# Shaping an antibody Fv against MJ0652

The target is the probable RNA-binding protein MJ0652 from Methanocaldococcus jannaschii.

Target sequence: MVIFMTEEQKRKLTGKMKRMLRAKAHHLEPVVWVGKEGSEKVIKEVDRQLKERGLIKVKVRKAALLYEDKYEIAEKLAKACDAEVVSVVGHVITLFRPREGWKKYLAKKPKKKVKKDEKIIELFEKFKKKAVKE

Starting Fv, numbered sequentially along each chain: VH: EVQLVQSGAEVKKPGSSVKVSCKASGGTFAFLTASWVRQAPGQGLEWMGVIYHYVGHPNYAQKFQGRVTITADESTSTAYMELSSLRSEDTAVYYCARVNFKYKLLLYWGQGTLVTVSS VL: NFMLTQPHSVSESPGKTVTISCTRSSGSIGSILVQWYQQRPGSAPTTVIYENNKRLSGVPDRFSGSIDSSSNSASLTISGLKTEDEADYYCQSNDNSKPITVFGGGTKLTVL

Computed backbone of the complex, before any changes:
Amino acid sequence: MVIFMTEEQKRKLTGKMKRMLRAKAHHLEPVVWVGKEGSEKVIKEVDRQLKERGLIKVKVRKAALLYEDKYEIAEKLAKACDAEVVSVVGHVITLFRPREGWKKYLAKKPKKKVKKDEKIIELFEKFKKKAVKE
Amino acid sequence: EVQLVQSGAEVKKPGSSVKVSCKASGGTFAFLTASWVRQAPGQGLEWMGVIYHYVGHPNYAQKFQGRVTITADESTSTAYMELSSLRSEDTAVYYCARVNFKYKLLLYWGQGTLVTVSS
Amino acid sequence: NFMLTQPHSVSESPGKTVTISCTRSSGSIGSILVQWYQQRPGSAPTTVIYENNKRLSGVPDRFSGSIDSSSNSASLTISGLKTEDEADYYCQSNDNSKPITVFGGGTKLTVL
Repeated sequence: MVIFMTEEQKRKLTGKMKRMLRAKAHHLEPVVWVGKEGSEKVIKEVDRQLKERGLIKVKVRKAALLYEDKYEIAEKLAKACDAEVVSVVGHVITLFRPREGWKKYLAKKPKKKVKKDEKIIELFEKFKKKAVKE
Repeated sequence: EVQLVQSGAEVKKPGSSVKVSCKASGGTFAFLTASWVRQAPGQGLEWMGVIYHYVGHPNYAQKFQGRVTITADESTSTAYMELSSLRSEDTAVYYCARVNFKYKLLLYWGQGTLVTVSS
Repeated sequence: NFMLTQPHSVSESPGKTVTISCTRSSGSIGSILVQWYQQRPGSAPTTVIYENNKRLSGVPDRFSGSIDSSSNSASLTISGLKTEDEADYYCQSNDNSKPITVFGGGTKLTVL
């Protein structure tokens, strides 16, 4: 079983939308820092900030670069938080997850013959396990 | 257990291109970050580049810039490396190497793909 | 960019100890993390050591890794050498600020 998004309705940010988001983000200050403890330690805080603000900057400290490069950090945060990477400039990652949800941003999916993808199911179960805590 | 399975050996003529595939099987790669490394006969390991799927930013070694294209297909859990304008010095075993994002420094290697470039 | 320099070859008798060096050309060895791979003839490389000194599960205790800031180098040490240890060994790290991946030139270990 797939989660809330299906393979048939993938979100899409146009080049125009990304340019607009970069312009809006230009004056924002970072709200999350990735340090020596790595990107995984900040996933919960990034999720919280995206829920509150929708468009945020994450600053990568030099100490974080011992373990991960900035693109690897962006990849992990975007996937774990269901966000899009708007830009990676210097050591600053700009992430977007609309507070109203992705509905407004869905693109019409190309037609294809679809079976449930075992990989997607496994990813969903991984996120479920990480998200569920006592 | 995760396995990386690469496409079979290829014999190519100078000036042509080759596209090597690398599929994860027997497990799950949550992310499609894949690196490509080659090894000419009797020589050392040479890093070619990496793909960051969700960032959409390939990063290539300067030596291969303009000739290499690294891509990924999340639906099939497969990464690709295409090298164009082949020459005899491109004869090598081409390896894919992928990381588990939790243990990002621990590389898992494919079995290698021999590409032979001869006239 | 930095380079990682290894000796071209080392040799030692069964039961003895060998150390393979990996010297960083510029910047501090302490600002990167070093991996070590073993490659037997005809085979893909396999990980032996990651994060300077951590053994991959299933790697014998006689393999160890270390770093030394004074020589700006990492080392792979193999004690109690066995003939099956005869292989090529590569150190590897990343310059995560670029980013790029850097391999050493490789060391052929011969067990006499």

Every structure and binding outcome here is a computed prediction, and none has been measured.

## The light chain beside target residues 65–69

True or false: light-chain N96→L makes the starting Fv a weaker predicted binder. True, it is predicted to weaken, so the starting design remains the incumbent, the best design so far.

N96, in CDR-L3, hydrogen-bonds to the backbone of target L65 and rests against target L65, E68 and D69. Leucine keeps those neighbours and adds target Y67, but its side chain cannot form a hydrogen bond. The Fv also moves, loosening heavy-chain contacts with target E72, A74 and K76. In this setting, the lost bond, the movement or both may be responsible.

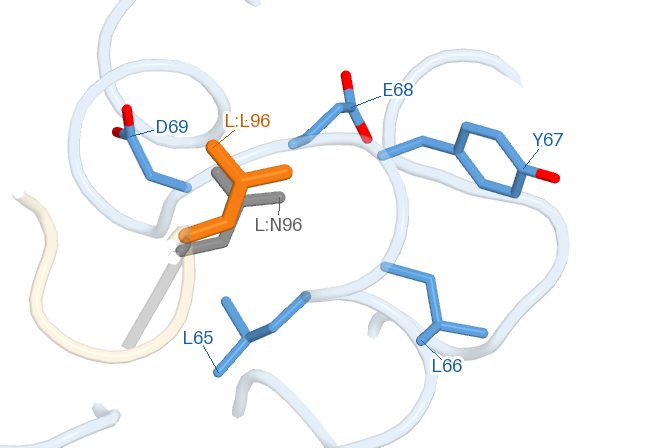
Light-chain N96→L beside target L65 through D69, with the old side chain gray, the new one orange and target residues blue. These views use one predicted model apiece and draw its polar contacts as dashes; the text follows the consensus of the predictions, so the two can differ.

Could you tell me whether light-chain G30→Y improves the predicted affinity? No, computed affinity holds about steady, and the incumbent stays.

This CDR-L1 glycine only grazes target L66, and the much larger tyrosine does no more. Some heavy-chain contacts change as the Fv resettles, but the ring itself apparently finds no surface to cover.

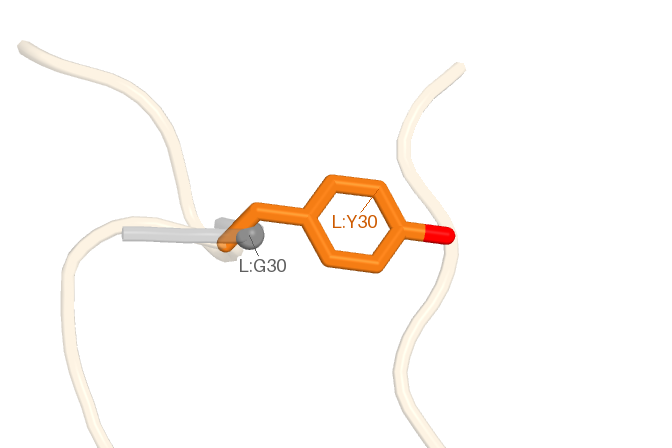
Light-chain G30→Y, with no target residue near enough to be drawn.

Is the light-chain N96→H variant expected to bind the target more tightly than the incumbent? No, its modelled binding is weaker, and asparagine stays.

Histidine lies along target L65 through D69, replacing the bond to the L65 backbone with bonds to the backbone of target Y67 and D69. As with leucine, the Fv moves and heavy-chain contacts with target E72, A74 and K76 are lost. Extra local bonds evidently need not pay for a disturbance elsewhere.

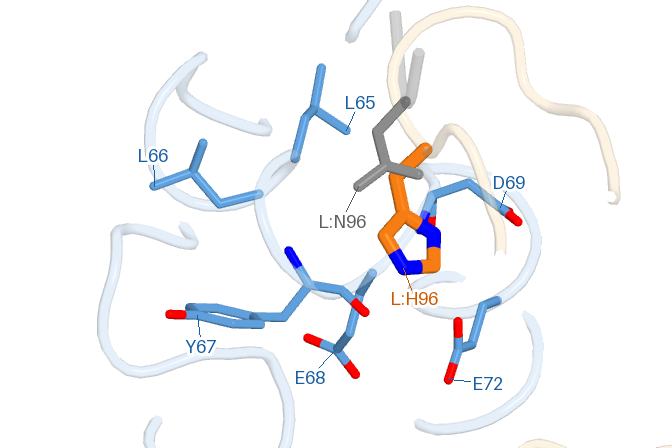
Light-chain N96→H with target L65 through D69 and E72.

## Heavy-chain CDR-H2 at target D69

True or false: heavy-chain Y52→R weakens predicted binding. True, the variant is computed to be weaker, and it is set aside.

Y52 hydrogen-bonds to target D69 while lying against target D69, Y71 and E72. Arginine makes a salt bridge with D69 but gives up the packing, and the Fv adopts a different placement. Pairing opposite charges looks attractive, yet this site seems better served by a broad ring with a polar tip.

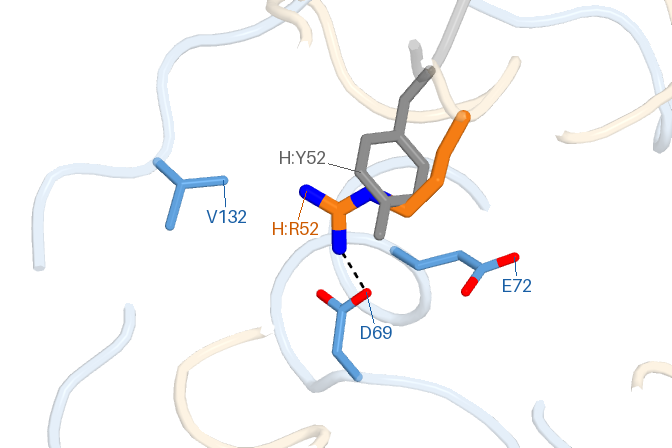
Heavy-chain Y52→R with target D69, E72 and V132, the old binder laid onto the new pose.

## The rim: CDR-H1 and CDR-L1

Would you say that heavy-chain F31→S improves the modelled affinity? No, it is predicted to stay much the same, so phenylalanine remains.

F31, in CDR-H1, makes only glancing contact with target E75, whereas serine hydrogen-bonds to it. The Fv moves, picking up contacts near the target's C-terminus and shedding others at target E72, A74 and K76. These gains and losses may cancel.

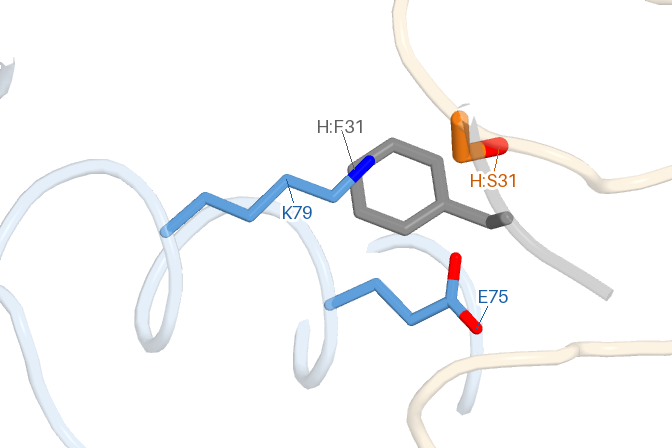
Heavy-chain F31→S with target E75 and K79.

Against this target, is the heavy-chain F31→Q variant predicted to bind more tightly than the incumbent? No, computed binding is essentially unchanged, and the substitution is not kept.

Glutamine reaches target K79, lying against it and forming a hydrogen bond. Both polar replacements thus find a partner without benefit, perhaps because a bond at the rim merely replaces one with water.

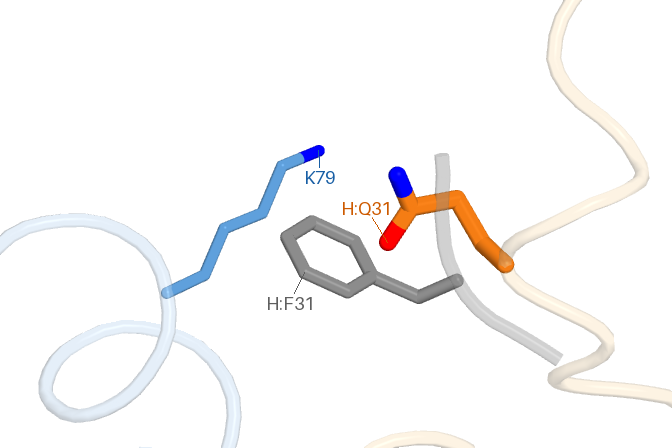
Heavy-chain F31→Q with target K79, the old binder superimposed on the new pose.

True or false: light-chain I32→S is expected to weaken the Fv's hold on the target. True, predicted binding drops, and isoleucine is retained.

Both side chains at this CDR-L1 position only brush target L66, so the direct contacts do not explain the result. As the Fv repositions, however, heavy-chain H53 and V55 lose their backbone hydrogen bonds to target E75, and heavy-chain F101 leaves target K76. Isoleucine's bulk may help support the arrangement that allows those contacts.

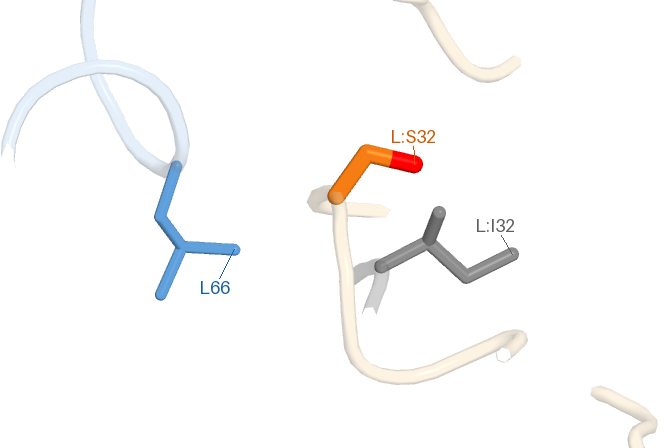
Light-chain I32→S with target L66.

## CDR-H2 along the target helix

I'd be obliged if you could tell me whether heavy-chain Y54→R improves the predicted affinity. Yes, computed affinity improves, and this variant becomes the incumbent.

Y54 lies against target E75 and K79, hydrogen-bonding to K79 and, through its own backbone, to E75. Arginine preserves that backbone bond, settles against target A78 and K79, and adds hydrogen bonds to the backbone of target A78 and A83. With a small repositioning, the backbone of heavy-chain F31 also bonds to target K79, and heavy-chain L32 meets target K76.

Where a helix gives way to a loop, backbone carbonyls are often free to accept bonds from a long donor such as arginine. That plausibly outweighs the nearby positive charge of target R11.

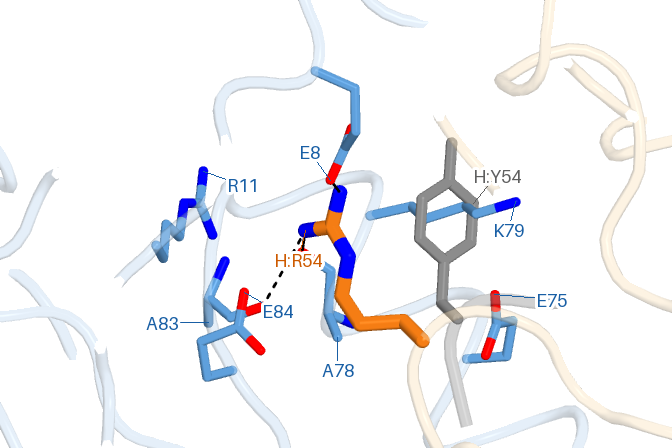
Heavy-chain Y54→R among target residues including R11, E75, A78, K79 and A83.

Does the heavy-chain P58→T variant bind more tightly than the incumbent in the prediction? Yes, it is modelled as slightly tighter, and T58 is carried forward with R54.

Neither proline nor threonine makes lasting contact with the target, so no direct interaction accounts for the gain. The Fv does move, and releasing proline's backbone constraint might let CDR-H2 sit a little more comfortably.

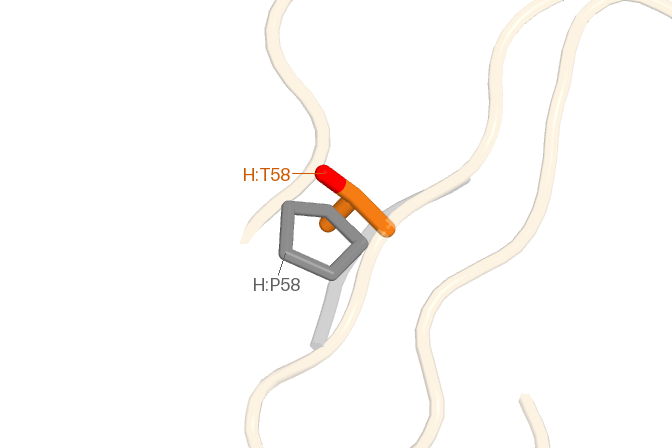
Heavy-chain P58→T, with no target residue within drawing distance.

True or false: heavy-chain H57→E makes the Fv a weaker predicted binder. False; its computed binding barely shifts, and the incumbent stands.

Histidine leans on target Y71, and glutamate does the same, so this contact apparently does not require a ring. A new salt bridge between heavy-chain D73 and target K10 brings no evident net benefit.

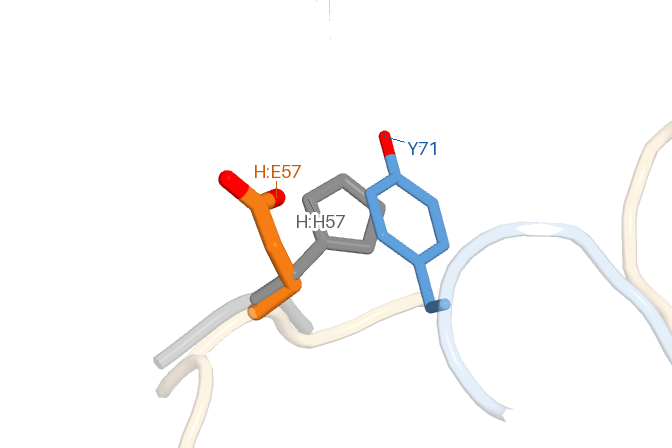
Heavy-chain H57→E with target Y71.

## Around target L66 and Y71

Can you tell me whether light-chain S31→M raises the expected affinity? No, predicted affinity is steady, and serine stays.

Methionine offers a longer, hydrophobic side chain in CDR-L1, but like serine it only skims target L66. Heavy-chain contacts appear near the target's N-terminus while light-chain N96 eases away from target L65, with little overall effect.

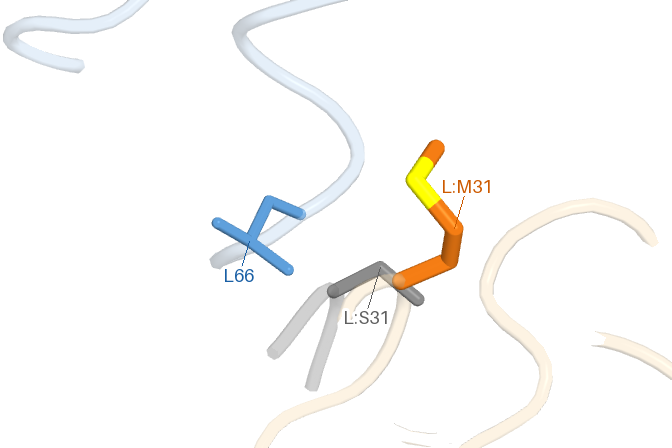
Light-chain S31→M with target L66.

Compared with the incumbent, is the heavy-chain H57→R variant modelled to bind more tightly? Yes, predicted binding is slightly tighter, and R57 joins R54 and T58 in the new incumbent.

Arginine keeps the contact that histidine makes with target Y71 and adds a hydrogen bond to it. Neither histidine nor glutamate forms that bond, which makes it a reasonable explanation for the small gain. New contacts of heavy-chain F31 with target K79 and heavy-chain V99 with target E72 may contribute too.

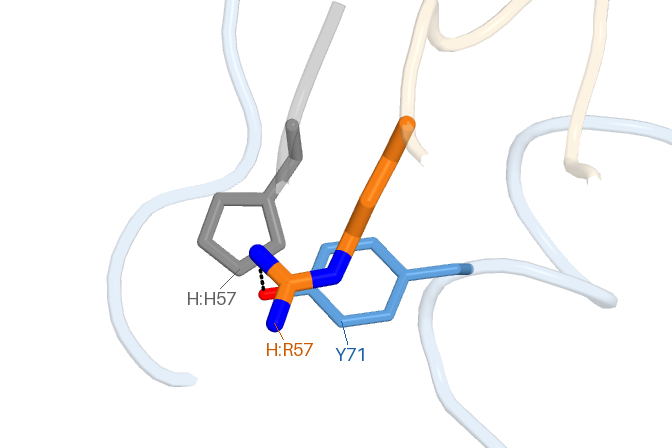
Heavy-chain H57→R with target Y71.

True or false: light-chain N96→L, made on this incumbent, weakens predicted binding. False; this time modelled binding hardly changes, and asparagine is kept.

Here N96 hydrogen-bonds to the backbone of target L65 and L66 and touches target E68 and D69. Leucine forfeits the bonds and lies along target L66 through D69. Meanwhile heavy-chain R54 gains a salt bridge with target E84 and moves away from the charge of target K79. The altered heavy chain may therefore compensate for a substitution that the starting design tolerates poorly.

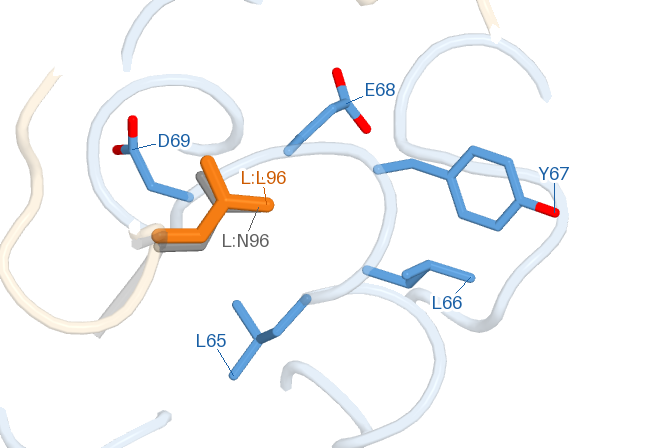
Light-chain N96→L with target L65, L66, Y67, E68 and D69.

Might you tell me whether light-chain S31→D improves the computed affinity? No, predicted affinity stays level, and the incumbent is unchanged.

Aspartate, like serine and methionine, scarcely reaches target L66. Elsewhere heavy-chain F29 gains contacts, while heavy-chain K104 loses a salt bridge with target E40. Light-chain position 31 seems too peripheral for its chemistry to matter much.

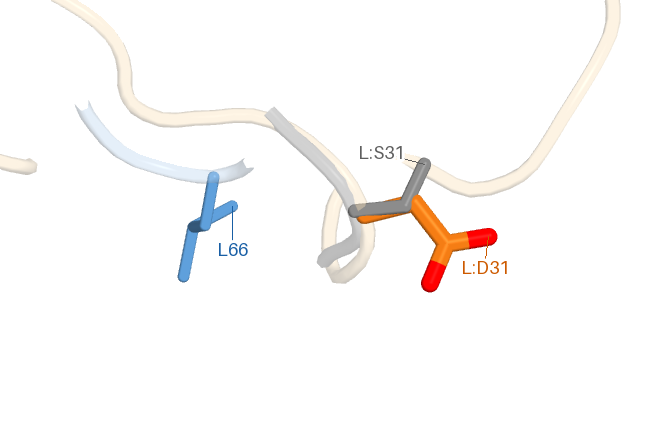
Light-chain S31→D with target L66.

## The whole interface

The best design carries heavy-chain Y54→R + H57→R + P58→T with the light chain unchanged. It is predicted to bind far better than the starting Fv, and its interface is modelled with confidence.

Final sequence: VH: EVQLVQSGAEVKKPGSSVKVSCKASGGTFAFLTASWVRQAPGQGLEWMGVIYHRVGRTNYAQKFQGRVTITADESTSTAYMELSSLRSEDTAVYYCARVNFKYKLLLYWGQGTLVTVSS VL: NFMLTQPHSVSESPGKTVTISCTRSSGSIGSILVQWYQQRPGSAPTTVIYENNKRLSGVPDRFSGSIDSSSNSASLTISGLKTEDEADYYCQSNDNSKPITVFGGGTKLTVL

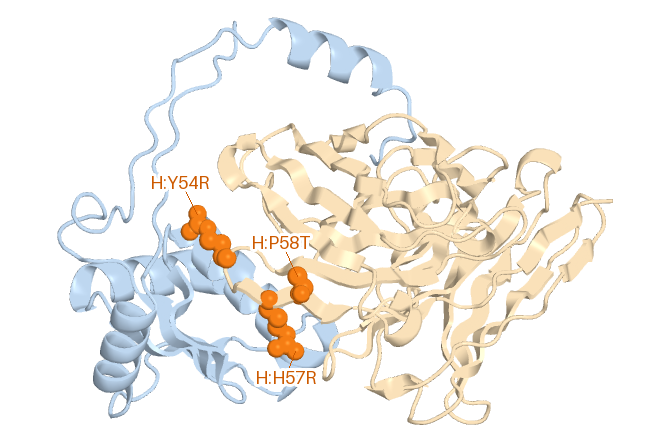
The final complex, with the target pale blue, the binder pale orange and the side chains of heavy-chain Y54→R + H57→R + P58→T as orange spheres.

The predictions favor a binder that lays CDR-H2 along the target from D69 to A83. On the heavy chain, they prefer tyrosine at 52 to cover target D69, Y71 and E72, and a backbone at 53–55 placed to hydrogen-bond with target E75. Long hydrogen-bond donors suit positions 54 and 57, where arginines reach the target A78 and A83 backbone and target Y71, respectively. Threonine is slightly preferred to proline at 58.

Other contacts in the final model come from positions that are not varied here. In CDR-H3, heavy-chain F101 sits against target I43 and K76, and heavy-chain K104 pairs with target E40. Heavy-chain L105 and light-chain L33 give target Y67 hydrophobic neighbours.

On the light chain, the predictions favor keeping the bulky I32, and N96 for its bonds to the target backbone, although leucine at 96 is tolerated with the final heavy chain. They argue against serine at light-chain 32, histidine at light-chain 96, and trading the ring of heavy-chain Y52 for a lone salt bridge. The substitutions tried at light-chain 30 and 31 and heavy-chain 31 offer little. The predicted gains lie in CDR-H2, chiefly with side chains that add hydrogen bonds while staying snug against the target.